Scientist: A phenylalanine stands out as the only aromatic residue at this site on bacterial large ribosomal subunit protein bL12.

The target is: MSDINKIVEEIEKLSILEVADLVKLLEEKFGVSAAAPMMVAGAAPATSATAPAEEKDSFDVVITSGGANKIAVIKAVRELNQTLGLKEAKDLVEAAPKTVLESAKKEDAEAAKKKLEEAGATVELK

The starting minibinder is: SRRAAREREMALFIIARLMRLLERRFDNLGGEEAEMAMQLYERLSVARPAVERQLRAVRRAMQ

Computed backbone of the complex, before any changes:
């Protein structure tokens, strides 16, 4: 009997509390607990991103405050930068003032500012 | 051992499914549940590469 499909079905049914129990068990079984606060120096990924030298019509979008509703702001940040995981987006919002987008086109920077302000953040274009 | 490798392969599968589940639900969760989902996702994002490292070490030891 293949139990893989059953496992997937059971995972899809889990409540958040049941997911919490499962995560705890996985951490204990494999000894992979994230102790608060584990200050592991994150290796900066060697990005091959081309740094734009031109600043015409380009803006940095800076969150100056995450506001009262950080969950909504975190969701908005993830929509603006889909490469951010949930943790990275949370860390970015909590580290405000922080740049969300660098060297964005004017149209993109204005759209990002609007989206973040609608979520409750205070934003500057620089 | 092969059991150790298989256990870690299964763990990685489960971790990936849980991370997808939490991301899918996060946008529809509010309040306490959204915060809990975010914390659980973070814990899984730390655990996943640690288990991957363990799996690589187990496979290397099996050679």
């Amino acid at each position: 009997m293949s139990d893989i499909n059953k496992i997937v079905e059971e995972i899809e049914k889990l409540s958040i509390l049941e997911v919490a129990d499962l995560v705890k068990l996985l951490e204990e079984k494999f000894g992979v607990s994230a102790a608060a606060p584990m200050m592991v120096a994150g290796a900066a990924p060697a990005t091959s991103a081309t740094a734009p030298a031109e600043e015409k019509d380009s803006f940095d979008v800076v969150i100056t405050s995450g506001g009262a509703n950080k969950i909504a702001v975190i969701k908005a940040v993830r929509e603006l930068n889909q490469t951010l995981g949930l943790k990275e987006a949370k860390d970015l919002v909590e580290a405000a003032p922080k740049t969300v987008l660098e060297s964005a086109k004017k149209e993109d920077a204005e759209a990002a500012k609007k989206k973040l302000e609608e979520a409750g953040a205070t934003v500057e274009l620089k | 051992s092969r059991r150790a490798a298989r256990e870690r392969e299964m763990a990685l599968f489960i971790i990936a499914r849980l991370m997808r589940l939490l991301e899918r639900r996060f946008d529809n969760l509010g309040g306490e549940e959204a915060e809990m989902a975010m914390q659980l996702y973070e814990r899984l994002s730390v655990a996943r590469p640690a288990v991957e490292r363990q799996l690589r070490a187990v496979r290397r030891a099996m050679q």

How do they fit together?

Colleague: That phenylalanine is target F30. The binder's two helices lie against it and other greasy target residues, including I11, V19, V23 and L86. Every structure and outcome here is computed, so each verdict reflects a prediction rather than an experiment.

Scientist: What does the first candidate, binder G31D/E35R, do?

Colleague: Computed binding goes up. In helix 2, glycine offers no lasting contact, whereas D31 hydrogen-bonds to target N69 and forms a salt bridge with target K75. R35 rests against target I71, which glutamate only grazes. Either change could contribute, and this becomes the template, the design that further changes build on.

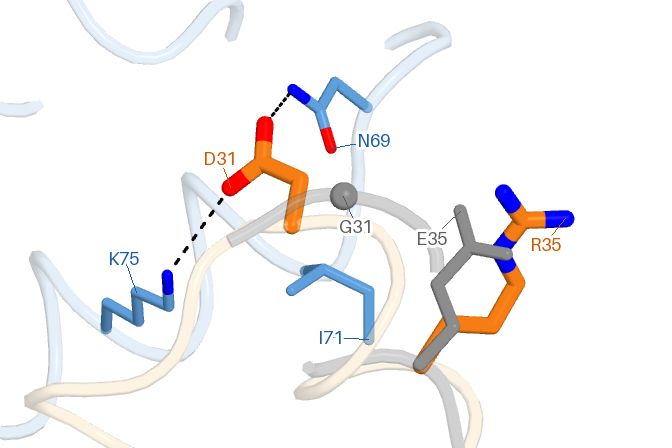
Binder G31D/E35R beside target N69, I71 and K75, with old side chains gray, new ones orange and target residues blue. Only one of the repeated predictions is pictured each time, with dashes for its possible hydrogen bonds; a bond that most other predictions lack is treated as absent in the text.

Scientist: What about A11M/L18W/V46R?

Colleague: A large predicted loss. In helix 1, M11 adds target L26 and W18 adds target I11 and V23, but binder L22 loses target V19, and binder E7 and V51 lose target F30. The extra bulk may push its neighbors away.

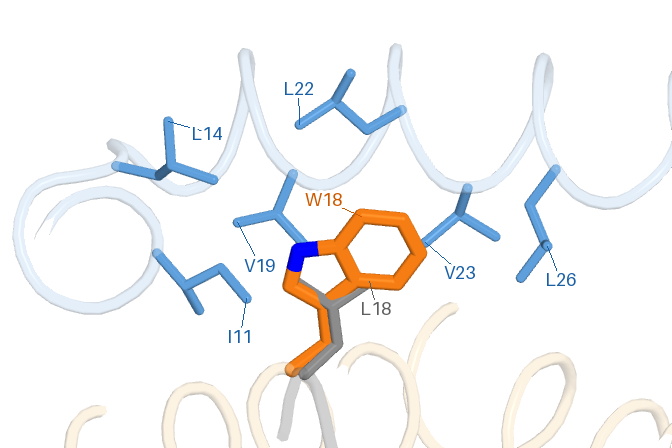
Binder L18W among target I11, V19, L22 and V23.

Scientist: And R25A/L29H?

Colleague: Computed binding drops sharply. Binder R25 hydrogen-bonds to the backbone of target E12 and L14, while alanine just touches target I16. In the loop, H29 keeps the backbone bond to target K75 but gives up leucine's contact with I16.

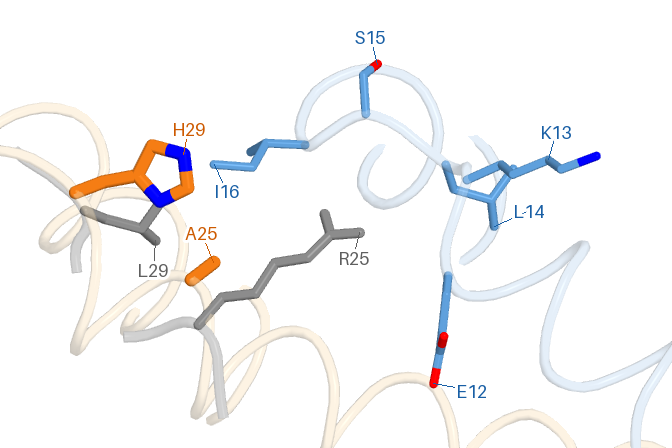
Binder R25A/L29H with target E12, L14 and I16.

Scientist: How does R17T/L29S/Y41H fare?

Colleague: It is expected to help, and becomes the template. T17 keeps arginine's contacts with target V8 and I11, while S29 lets go of target I16 and H41 of target K87. Elsewhere, binder L18, F26 and D31 gain target I11, R78 and I71, respectively. Smaller side chains may let the helices settle closer.

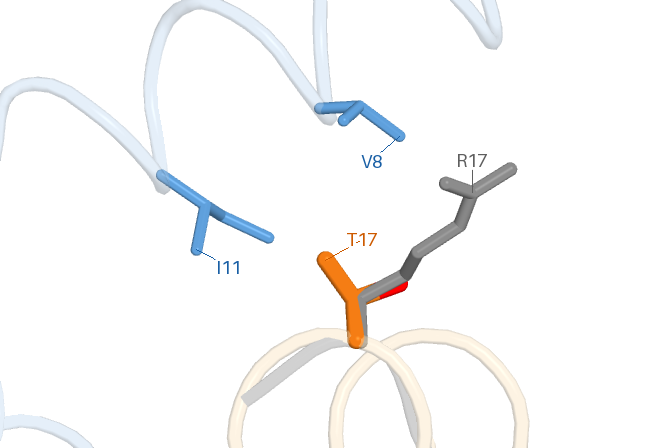
Binder R17T next to target V8 and I11.

Scientist: What happens with L22I/D27E?

Colleague: It is predicted to weaken binding greatly. Isoleucine still meets target V19, but E27, at the end of helix 1, loses aspartate's salt bridge to target R78. Binder D31 also loses target N69 and I71, so even conservative changes seem able to unsettle this patch.

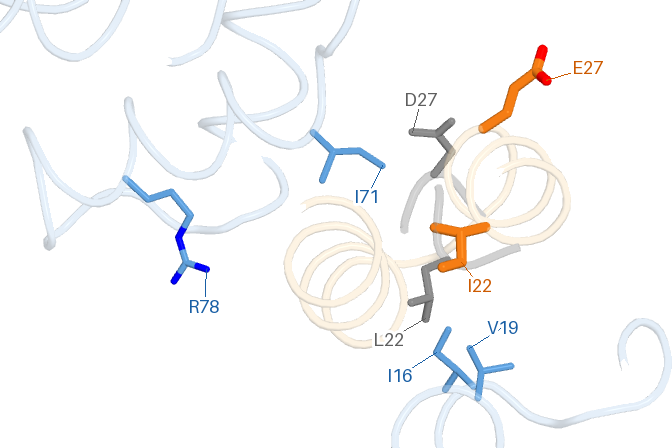
Binder L22I/D27E with target V19, I71 and R78.

Scientist: And E7D/F26H?

Colleague: That is a predicted loss. D7 meets target F30, which glutamate only brushes. Binder F26 nestles among target I71, I74, K75, R78 and L86, and histidine loses I71 and R78. A smaller, more polar ring probably fills that pocket less well.

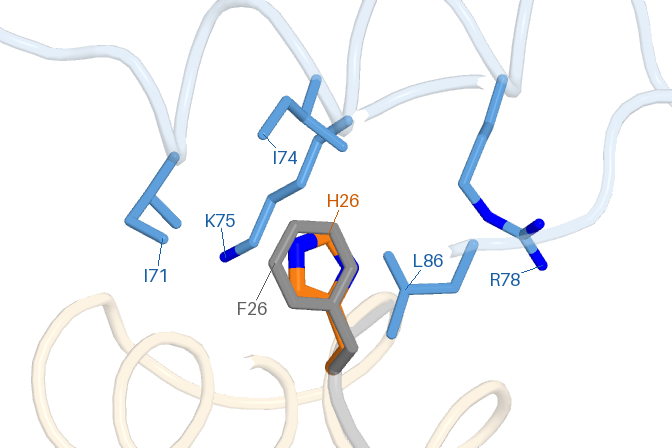
Binder F26H amid target I71, I74, K75, R78 and L86.

Scientist: What of L18Q/R24L/R25W?

Colleague: Computed binding goes far down. Polar Q18 keeps target V19 but loses target I11 and L22, a greasy surface that likely suits leucine. L24 drops the salt bridge to target E12, and W25 trades backbone hydrogen bonds for contact with target S15 and I16.

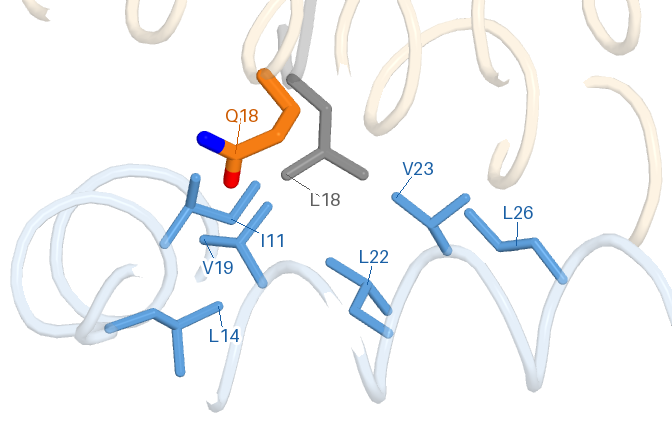
Binder L18Q facing target I11, V19 and L22.

Scientist: Where does D27E/S29D land?

Colleague: It is expected to hurt badly. Both residues keep their bonds, to target R78 and the K75 backbone, so their own contacts don't explain it. Nearby, binder F26 loses R78, and binder R25 its bond to the target E12 backbone.

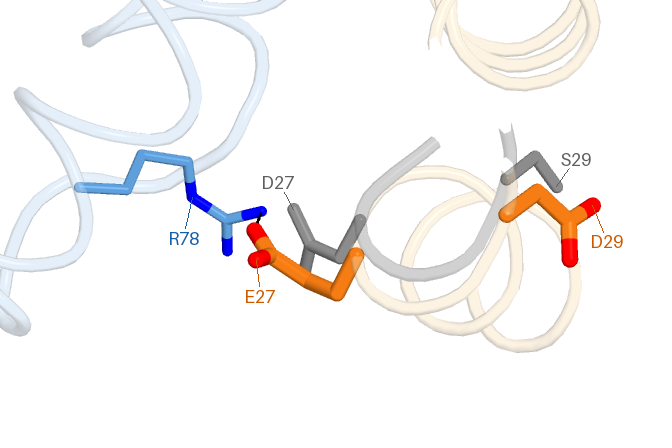
Binder D27E/S29D with target R78.

Scientist: How about R24W/R25M/S45L?

Colleague: A predicted gain, and the new template. W24 gives up the salt bridge to target E12 and finds no lasting partner. M25 exchanges backbone hydrogen bonds for contact with target I16, and L45, in helix 2, leans on target K87, which serine hardly reaches. Added nonpolar contact may outweigh the lost bonds.

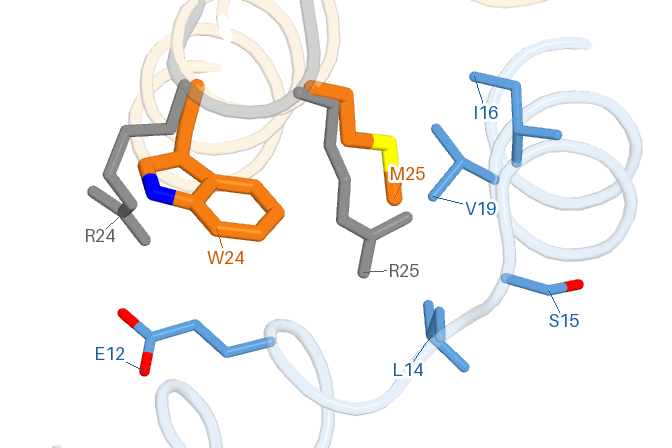
Binder R24W/R25M near target E12, L14 and I16.

Scientist: What does E7K/F13V/L22M do?

Colleague: Computed binding falls steeply. K7 touches target F30 and M22 adds target I16, but V13 retains only target I4, where phenylalanine also covers V8. Valine may be too short for that stretch of helix. Binder V51 loses F30 as well.

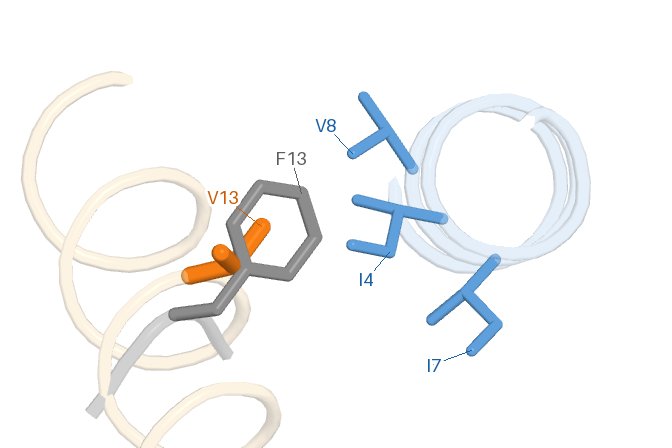
Binder F13V by target I4, I7 and V8.

Scientist: And R8M/T17E/L44F?

Colleague: It is predicted to weaken binding considerably. The binder shifts, M8 leaves target F30, E17 leaves target V8 and I11, and F44 skims target V19 instead of resting on V23. With everything moving, no single cause stands out.

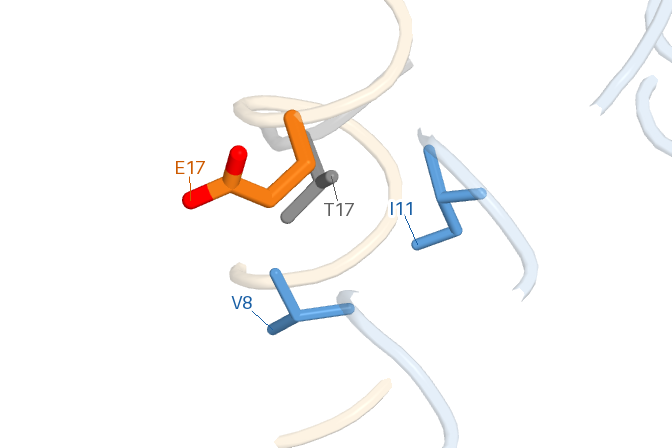
Binder T17E beside target V8 and I11.

Scientist: What comes of M38G/R43K?

Colleague: A heavy predicted loss. K43 preserves arginine's contact with target V23 and salt bridge to target E27. Binder M38 spans target I71, L86 and K90, while glycine scarcely reaches L86. Glycine is the likelier cause, since it leaves a gap and tends to loosen helices.

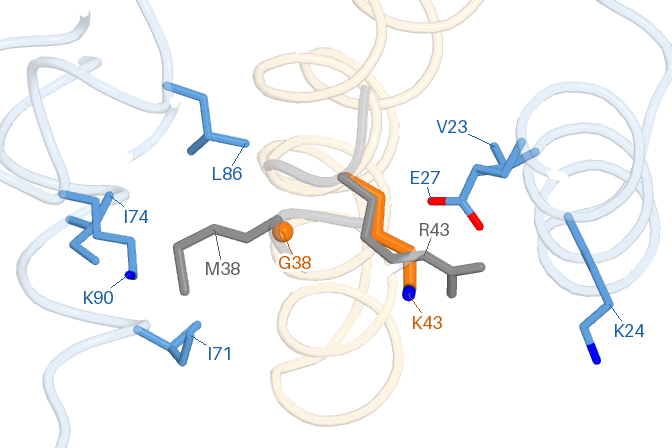
Binder M38G/R43K with target V23, E27, I71, L86 and K90.

Scientist: And R8Y/D31G/R35E?

Colleague: Computed binding goes down a long way. Y8 still meets target F30, but G31 forfeits target N69, I71 and K75, and E35 only grazes I71. This undoes the first candidate's changes and supports their value as a pair, though R8Y may contribute.

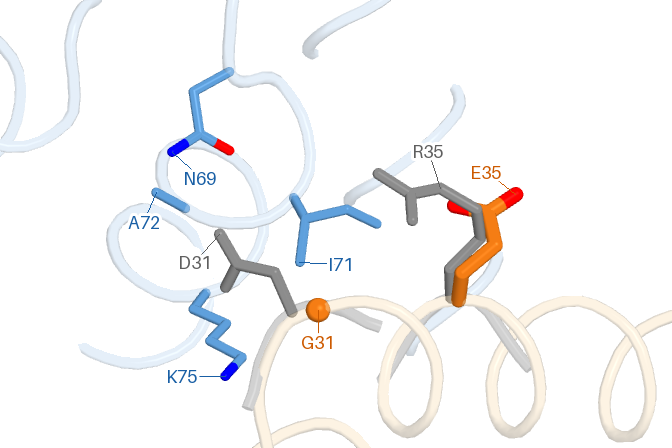
Binder D31G/R35E near target N69, I71 and K75.

Scientist: How does R8M/E33H/L40Y come out?

Colleague: It is expected to hurt a great deal. M8 keeps target F30, and position 33 has no lasting partner either way. Y40 trades target I16 for K24, while binder M36 loses target L17 and binder R43 loses target V23. Tyrosine may crowd this face of helix 2.

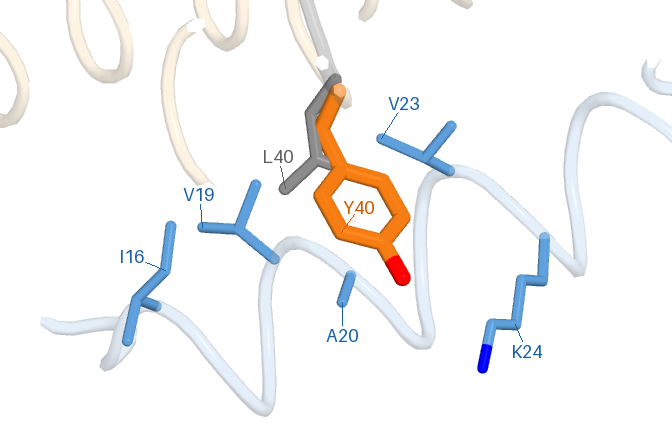
Binder L40Y against target I16, A20, V23 and K24.

Scientist: What about G30D/H41N/R43Q?

Colleague: The predicted loss is large. Loop position 30 still brushes target K75, and N41 keeps target L86. Neutral Q43 leaves target V23 for A34 and turns the salt bridge with target E27 into a hydrogen bond, so the missing charge may matter.

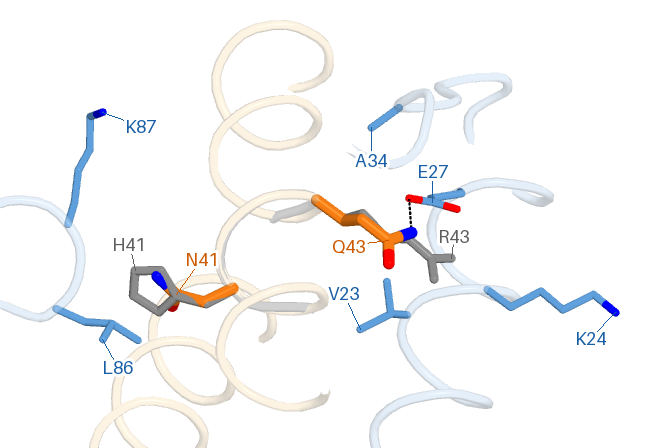
Binder H41N/R43Q with target V23, E27, A34 and L86.

Scientist: And D27P/A34K/R43L?

Colleague: Computed binding plunges. The binder cannot be placed reliably, so there are no new contacts to read. The changes remove the charged partners of target R78 and E27, and put a long lysine where alanine skims target I71 and K75. Any of these could be responsible.

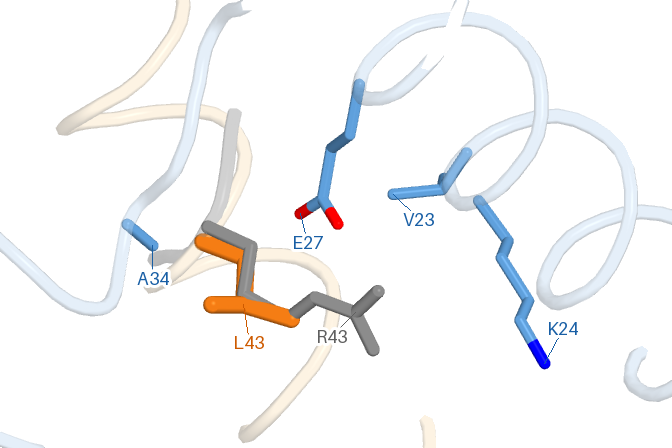
Binder R43L near target V23 and E27.

Scientist: What does E7D/F26L give?

Colleague: It is predicted to weaken binding severely. D7 again meets target F30, but L26 keeps only target L86 from phenylalanine's pocket, and binder D31 loses target I71. Leucine probably lacks the ring's reach, though E7D accompanies both this and F26H.

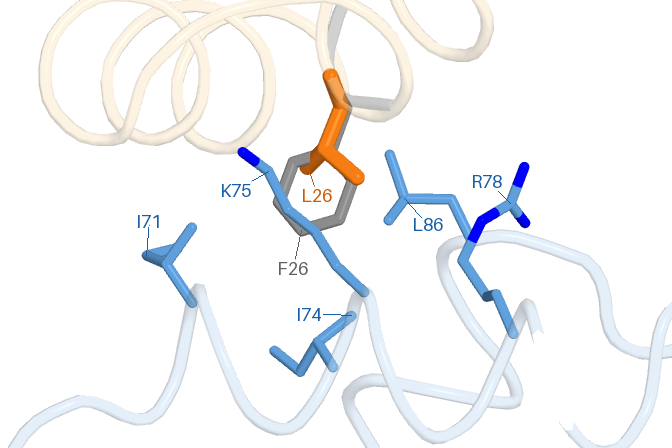
Binder F26L amid target I71, I74, K75, R78 and L86.

Scientist: And E7M/F26W/Q54W?

Colleague: A large predicted loss, with no trustworthy placement of the binder. Tryptophan may overfill the pocket around binder F26, and W54 replaces a glutamine that hydrogen-bonds to the target F30 backbone, but both explanations are guesses.

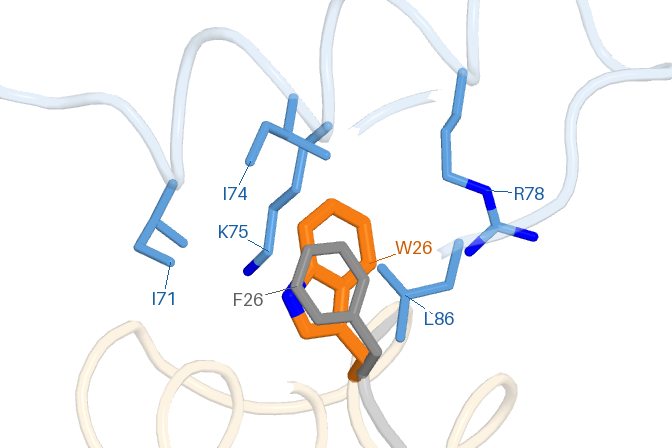
Binder F26W with target I71, I74, K75, R78 and L86.

Scientist: Which design is best overall?

Colleague: The template carrying G31D/E35R, R17T/L29S/Y41H and R24W/R25M/S45L. Its modelled interface is confident, and its predicted binding is far stronger than the starting design's.

Its sequence is: SRRAAREREMALFIIATLMRLLEWMFDNSGDEEARMAMQLHERLLVARPAVERQLRAVRRAMQ

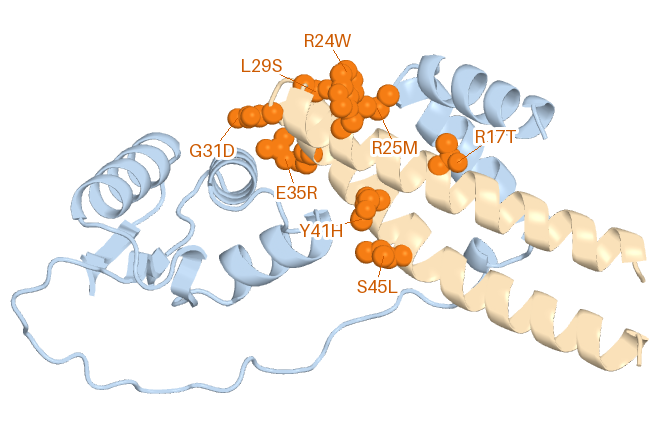
The final complex, with the target pale blue, the binder pale orange and side chains that differ from the start as orange spheres.

Scientist: So what does this target want from a binder?

Colleague: The predictions favor snug nonpolar contact with a few well-placed charges, though changes come in groups, so each position's role is inferred. Binder F26 fills the pocket between target I71 and L86, with M38 alongside. Binder F13, T17, L18, M25, L40 and L44 cover the surface running from target I4 to V23, and binder R8, A11 and V51 surround target F30.

For charge, they favor aspartates at binder 27 and 31, facing target R78 and K75, and arginine at binder 43, facing target E27. Binder R35 adds a long side chain against target I71. They disfavor replacing binder F26, lengthening D27, trimming F13 or M38, removing the charge at 43, and putting bulky rings at 18, 40 or 44.